# Side-chain recognition in a minibinder for YbeY

The target was the bacterial endoribonuclease YbeY.

Target sequence: MAVEILNESGIEVPEDALLRMARHVYARLHVHERAETAVTVVDAARMAELHEEWMDLPGPTDVMSLPMDELTPGSPEAPAEGVLGDVVLCPEVAAEQAARGGHSRDDELLLLLTHGMLHLLGYDHVEDAEREEMFTLQDRLVSEVLGRPAPAPTVED

Starting minibinder sequence: MEHIFVAYGDPDLSKEEQERILENLIEIADELIEKIETDPNATVEDYRKLKYAQVMIAQFIRRLEKQ

Folding the sequences together gives this model.
């Protein structure tokens, strides 16, 4: 498994659970185990810098995806190979969103990581049908890892 | 004010915001290309960042074509 967790935030996060979540995404979407993903955990100040740099938007966001090889899901016979890219997580924003949604910060981090990885694998939510497909898949993948229903995303009441 | 850049990477961006982001990504890519070609201090990270920008440019072009 070529998934790395790089915690640069100074904030404790559930790295083992994040790694398990990423492995589950790989398995379910037929991503080759040697395919590379970096998960970087940053504080709010660093996320705000990245958010402004890449998106020209102020303030921190919850997750950013920085893609490399434009991968899409593979098949059992032809798993996706290459470099997915980076998923950047902000535990401080995740904690605020989780509080609003009535669930734990750690559950929110799993939702955000899954969401970021789906973006690296070519999913999007600009159109309503894409949005429904992506969030349905995200809910399923997270529920499978948790062994219980995943929390609802904060913006999908 | 509701959370405008929604959870999960700003999915409710207006067309105008997406156009501005696309312009920003193109500028990043142009600056990185120049740095890689001219600056002896350019690093593997600069190349990595250029790749991010190029792929994100393609993603935003496709998003805008759907609108």

Every structure and binding outcome described here was predicted by computation, and none was measured.

## The N-terminal loop and the two helices

The first step, D12→I in the binder's N-terminal loop, was predicted to be harmless. The aspartate had only grazed target R131, and the isoleucine found no lasting partner, so little seemed to depend on this side chain. The starting design remained the parent sequence.

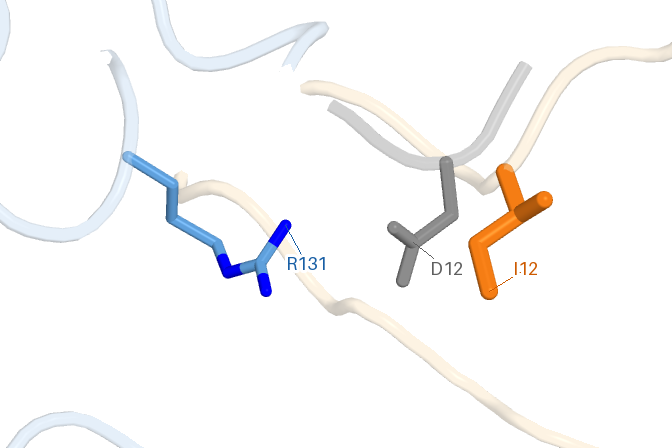
D12→I near target R131, with the old side chain in gray, the new one in orange and the target in blue. Each close-up shows one of several predicted models, with close polar atoms joined by dashes; the text follows the consensus of the predictions, so the two can differ.

M56→N, in the second helix, was predicted to diminish binding greatly. The methionine had rested against target W54, L66 and P67, whereas asparagine merely brushed the latter two, and the binder changed position. A short, polar amide was probably a poor replacement for a flexible, nonpolar chain on this hydrophobic patch. The substitution was discarded.

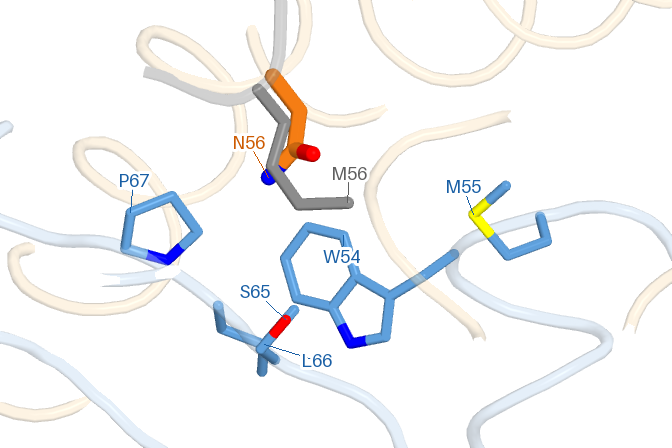
M56→N with target W54, M55, S65, L66 and P67.

With I21→W and L25→F together in the first helix, predicted affinity fell steeply. I21 had touched target M55, and L25 target W54. The tryptophan added contact with target L57 and a hydrogen bond to the M55 backbone, while the phenylalanine reached both W54 and M55. However, binder N24 lost its packing against target D56, and binder F60 left M55. The rings may have crowded their neighbors, though neither could be blamed individually. Both were dropped.

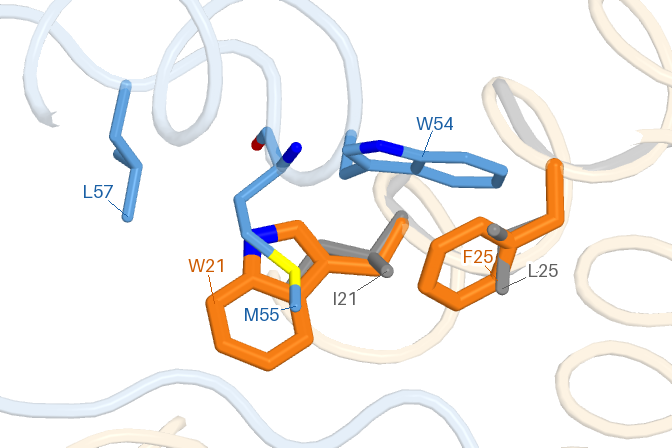
I21→W and L25→F with target W54, M55 and L57.

D10→S, in the loop, had a neutral predicted effect and was not kept. The aspartate's hydrogen bond to target H51 gave way to a glancing contact with target H125. The binder also moved, and its Y8 separated from target F135 and P153, suggesting that the loop could rearrange at little cost.

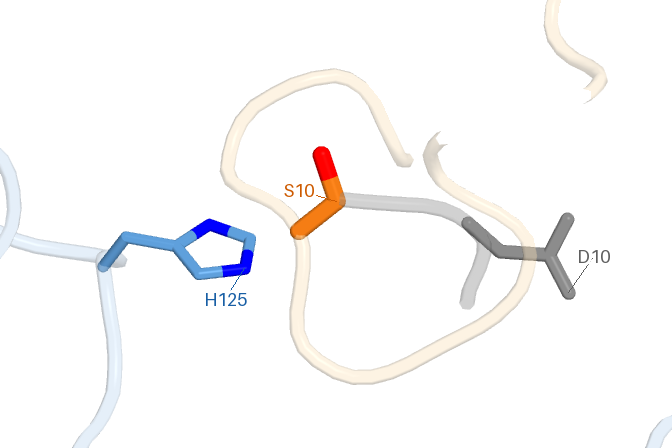
D10→S near target H125, with the old binder laid onto the new pose.

The pair Y8→H and I28→A was predicted to bind far worse and was rejected. In the loop, Y8 had lain against target L112, H115, F135 and P153, with its backbone hydrogen-bonded to target D62; histidine only skimmed target V63 and H119. In the first helix, alanine gave up the contact that I28 had made with target W54. As the binder repositioned, its N24 exchanged hydrogen bonds to the backbone of target E53 and W54 for one to D56. Either loss of nonpolar contact could have contributed.

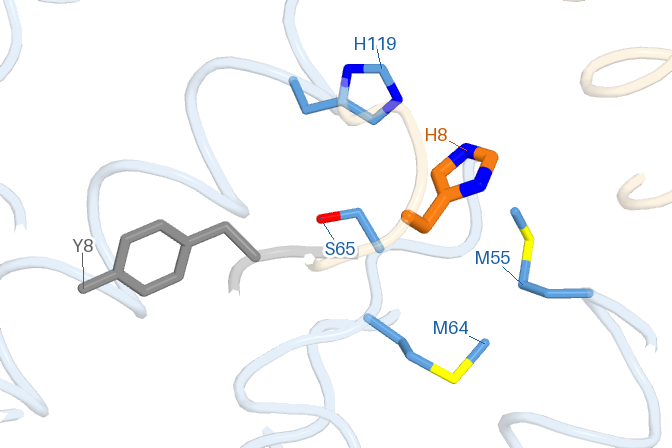
Y8→H with target M55, M64, S65 and H119, the old binder laid onto the new pose.

## The second helix and the loop's side chains

Y52→F with A53→S, in the second helix, left predicted affinity about level. Phenylalanine preserved the tyrosine's contacts with target W54, L66 and M68 and added P67. Lacking a hydroxyl, it leaned against target D86 without hydrogen-bonding to it. Position 53 stayed at the fringe of target W54. The hydroxyl thus appeared dispensable in this pairing, and the parent sequence stood.

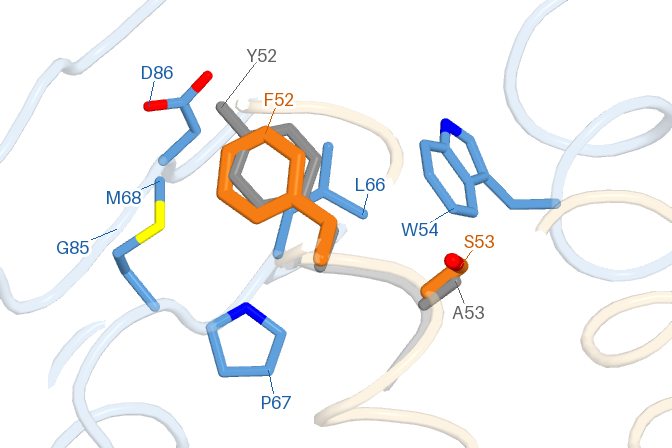
Y52→F and A53→S with target W54, L66, P67, M68, G85 and D86.

In the next step, D10→T was predicted to be harmless, and it was not adopted. Threonine lost the hydrogen bond to target H51 and formed nothing stable in its place. As with serine, the result implied that this loop bond contributed little.

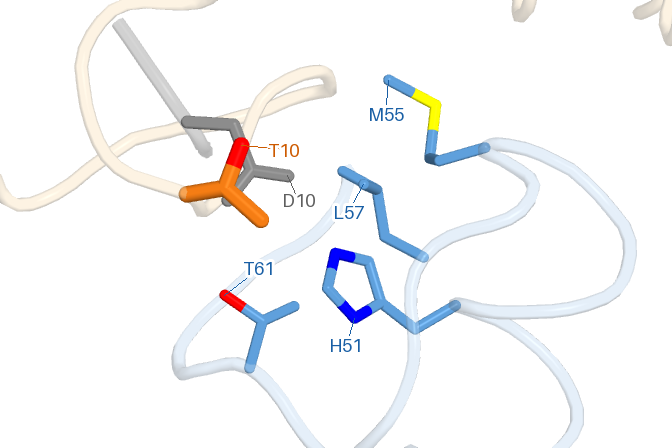
D10→T with target H51, M55, L57 and T61.

Y8→S combined with K66→N was predicted to bind about as well as the parent sequence, which stayed in place. In an altered pose, the serine traded the tyrosine's contacts for a backbone hydrogen bond with target V63, a hydrogen bond to S65 and contact with H119. Near the end of the second helix, asparagine lost the lysine's salt bridge to target E130 and most of its contact with E127. Since the ring at position 8 could be spared here, suspicion for the earlier fall leaned toward I28→A, although histidine itself might have been unsuitable.

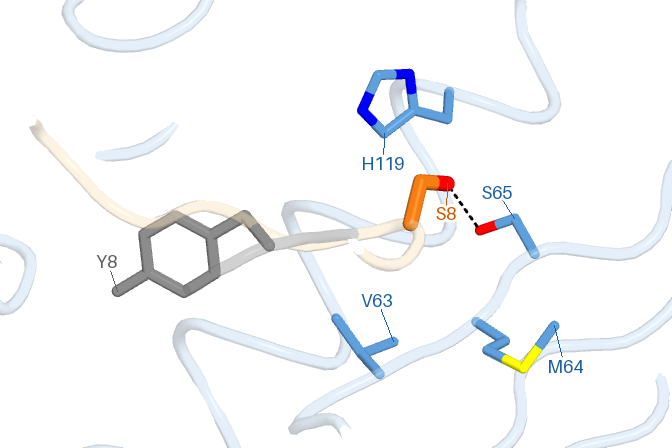
Y8→S with target V63, M64, S65 and H119, the old binder laid onto the new pose.

The predicted effect of R63→N, in the second helix, was negligible. Asparagine still met target V126 but could not maintain the arginine's salt bridge to target D124. The binder moved, and its Y8 left target L112, H115 and P153. The ion pair seemed optional, perhaps because water competed for it, but the substitution offered no gain and was set aside.

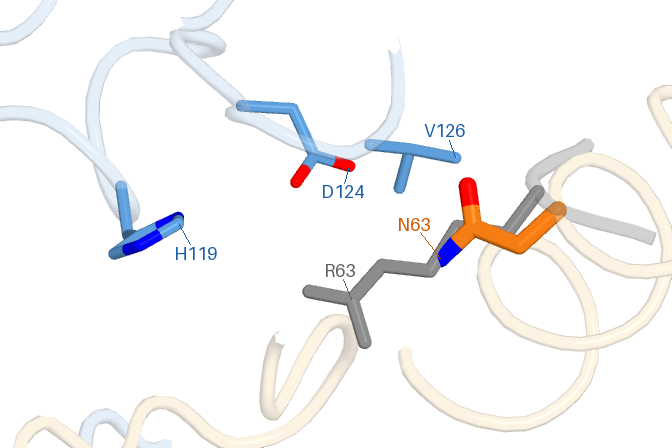
R63→N with target H119, D124 and V126.

F5→I likewise made no appreciable difference to predicted binding and was not retained. This loop phenylalanine had only brushed target H51 and T61, so an isoleucine with no persistent contact presumably sacrificed little.

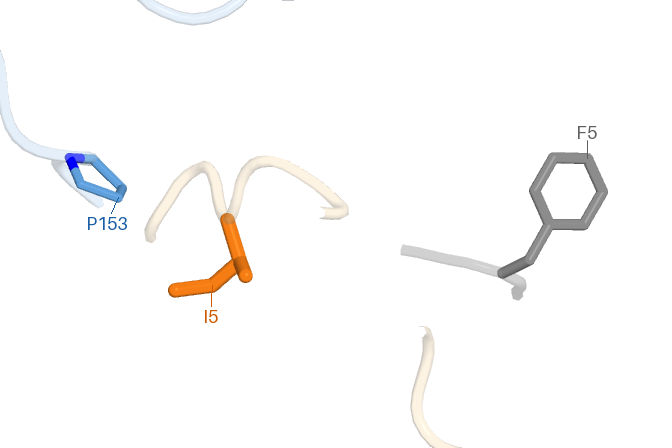
F5→I near target P153, with the old binder laid onto the new pose.

## The first helix and its surroundings

I21→F, now as a lone substitution, was predicted to be harmful and was rejected. Phenylalanine touched target W54 as well as M55, the isoleucine's partner, but the binder was displaced and its F60 again lost M55. Like the earlier tryptophan design, this suggested that position 21 had too little room for an aromatic ring.

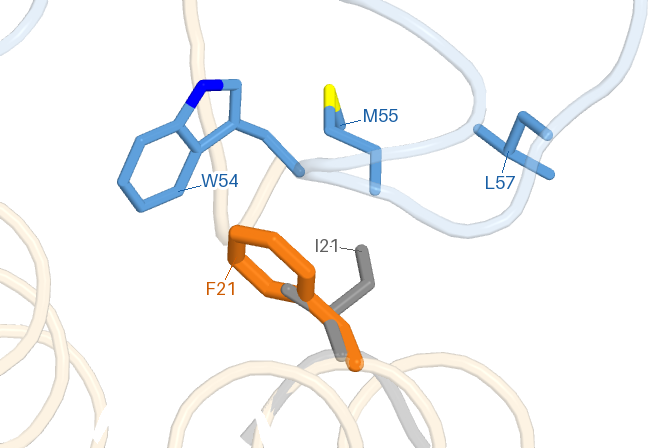
I21→F with target W54, M55 and L57.

Predicted affinity fell sharply with L25→W and R63→E, and neither was carried forward. Tryptophan kept the leucine's contact with target W54 and hydrogen-bonded to its backbone, but in the changed pose binder N24 and I28 lost their holds on that residue. Glutamate forfeited the salt bridge to target D124 and scarcely reached V126. New contacts with target T61 and E70 evidently did not compensate. Removing the arginine had already been tolerated, so the likelier causes were bulk at position 25, a negative charge near D124, or both.

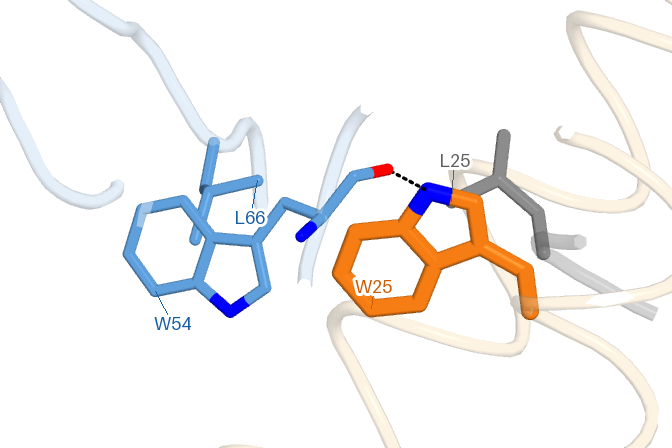
L25→W with target W54 and L66.

The loop pair Y8→I and P11→M was predicted to be harmless. Isoleucine retained the tyrosine's contacts with target H115, F135 and P153, though not those with L112 and D62. Methionine stayed against target H125, as proline had, and added a backbone hydrogen bond to it and contact with target F135. Gains and losses may have balanced, and the parent sequence was unchanged.

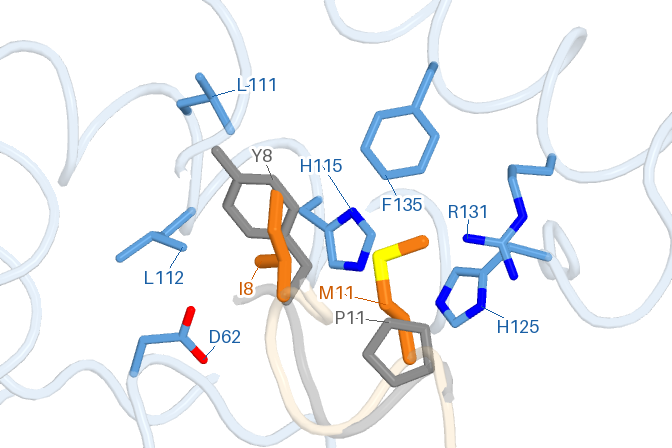
Y8→I and P11→M with target D62, L111, L112, H115, H125, R131 and F135.

## The second helix opposite target L66 and M68

Y52→Q was predicted to boost binding, and this design became the parent sequence. Glutamine preserved the tyrosine's contacts with target W54, L66 and M68 and its hydrogen bond to D86, while adding a hydrogen bond to the L66 backbone. Its methylene groups could lie against nonpolar neighbors while its amide satisfied a main-chain group, which neither tyrosine nor phenylalanine had done. That probably explained the gain, although binder D10 also acquired hydrogen bonds to target H115 and H125.

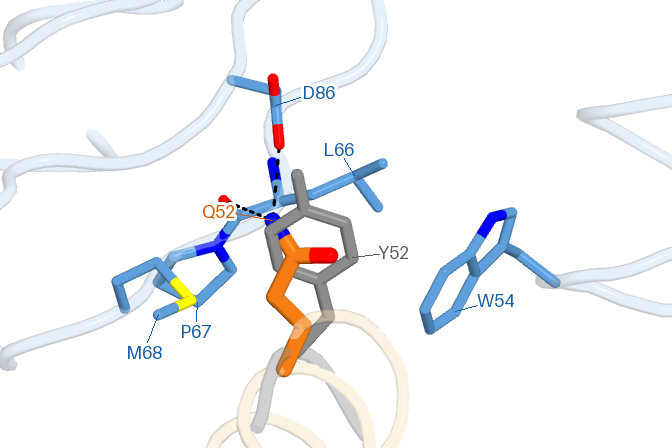
Y52→Q with target W54, L66, P67, M68 and D86.

At the adjacent position, K51→R left predicted affinity essentially unchanged and was not kept. Arginine lay against target M68, as lysine had, and added a hydrogen bond to its backbone; either long, basic chain apparently suited the site. Binder D10 lost its new bonds to the target histidines, hinting that they were incidental.

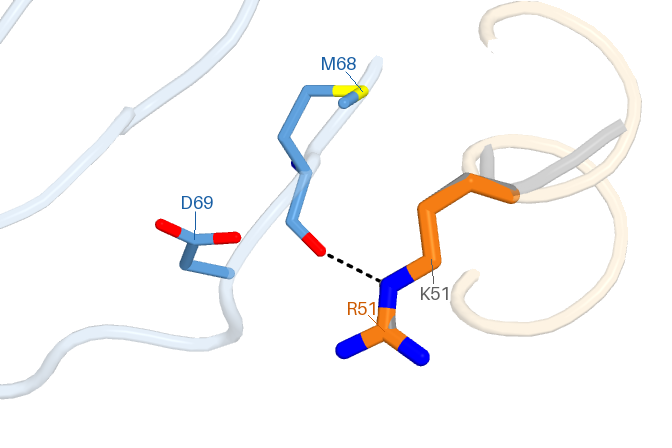
K51→R with target M68 and D69.

## The first helix and the loop preceding it

Predicted affinity rose with L13→P and I21→S, and both joined Q52 in the parent sequence. In the loop, proline gave up the leucine's faint contact with target L57, which binder E17 now engaged. Serine stayed against target M55 and hydrogen-bonded to its backbone, while binder D10 again lost its histidine bonds. Tryptophan at position 21 had also bonded to that backbone, so any advantage of serine probably lay in doing so without bulk. Proline may instead have helped by stiffening the loop, and the two contributions were not separated.

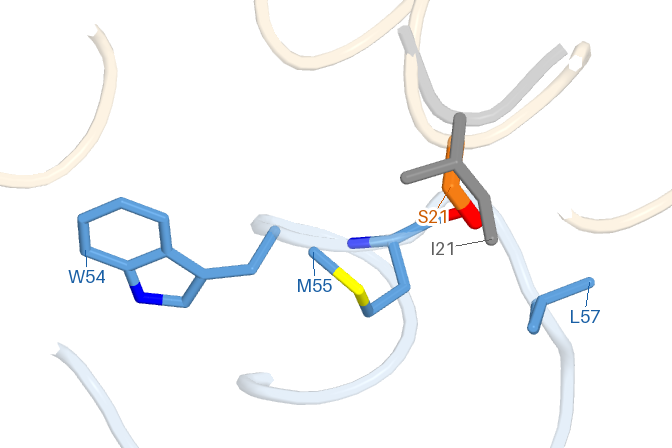
I21→S with target W54, M55 and L57.

R20→Q, in the first helix, had a neutral predicted effect and was not adopted. Both residues lay against target D56 and hydrogen-bonded to its backbone, and glutamine replaced the arginine's salt bridge with an ordinary hydrogen bond. A polar partner for D56 appeared sufficient, even without a positive charge.

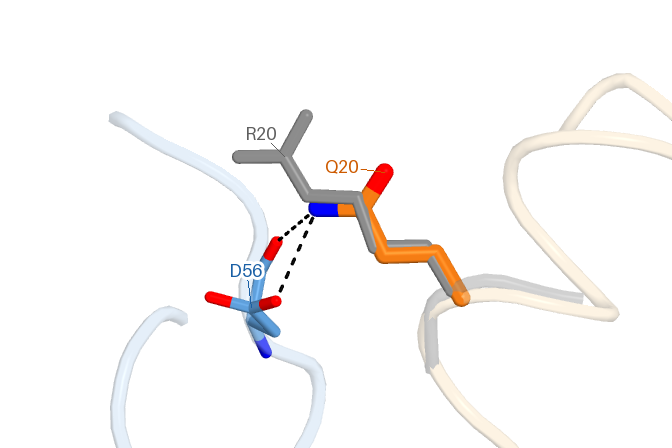
R20→Q with target D56.

F5→Y together with V6→Q was predicted to bind no better or worse, so the parent sequence stood. Tyrosine grazed target R131 and F135, where phenylalanine had held no lasting contact. Glutamine lost the valine's light touch on target T154 and V155, and binder H3 settled against V155 instead. Such marginal loop contacts seemed interchangeable.

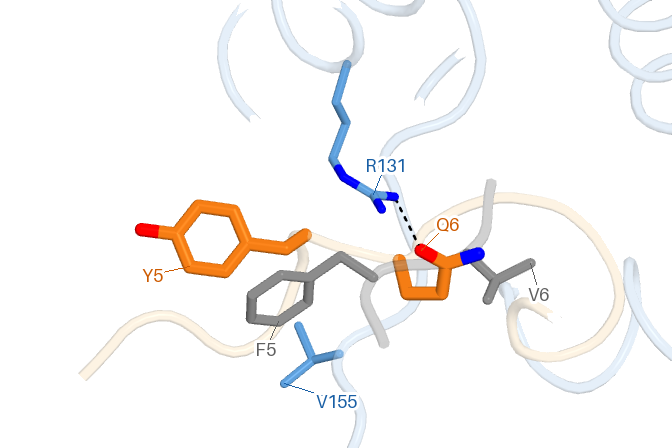
F5→Y and V6→Q with target R131 and V155.

Y8→W was predicted to be harmless and was not taken up. In this parent sequence, the tyrosine lay against target L111 and Q138, hydrogen-bonded to Q138 and used its backbone to bond to target Q97. Tryptophan kept only the L111 contact. That these losses cost so little again suggested a loop with no single required arrangement.

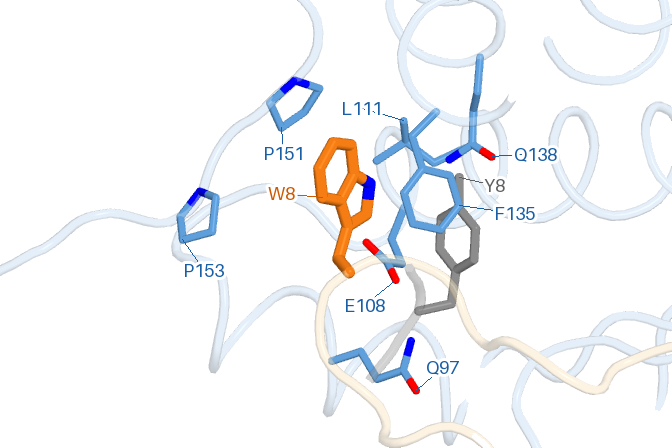
Y8→W with target Q97, E108, L111, F135, Q138, P151 and P153.

## What YbeY asks of a binder

The best design carried L13→P, I21→S and Y52→Q. It was predicted to bind far better than the starting design, and its interface was modelled with confidence.

Final sequence: MEHIFVAYGDPDPSKEEQERSLENLIEIADELIEKIETDPNATVEDYRKLKQAQVMIAQFIRRLEKQ

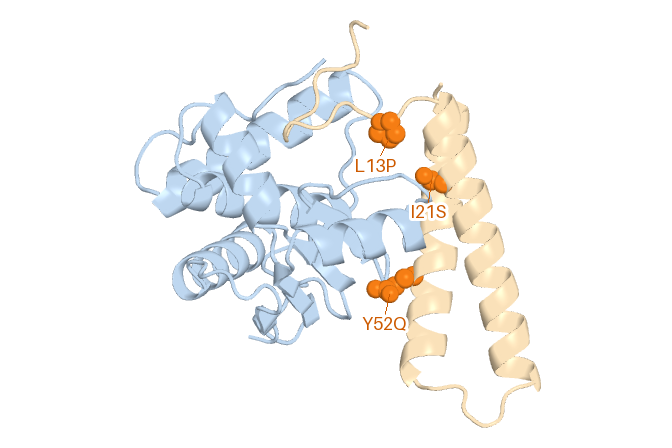
The final complex, with the target in pale blue, the binder in pale orange and side chains that differ from the start as orange spheres.

The predictions favored two helices fitted closely around target W54, M55, L66 and P67. Binder position 56 called for a nonpolar chain such as methionine. L25 and I28 were best left as medium-sized aliphatic residues against target W54, although each had been changed only in combination.

Beside this core, the predictions favored polar groups that reached the target's backbone without disturbing the packing. Glutamine at binder position 52 bridged target L66 and D86. Serine at 21, accompanied by proline at 13, bonded to target M55, while the unvaried N24 bonded to target E53 and W54. Farther out, binder positions 20, 63 and 66 accepted neutral amides in place of salt bridges, and the N-terminal loop tolerated many side chains.

The changes to avoid were a short polar residue at binder position 56 and an aromatic ring at 21. On less direct evidence, the predictions also disfavored a ring at 25, alanine at 28, histidine at 8 and an acid at 63. Additional contacts brought no predicted benefit when they came at the expense of the fit around target W54 and M55.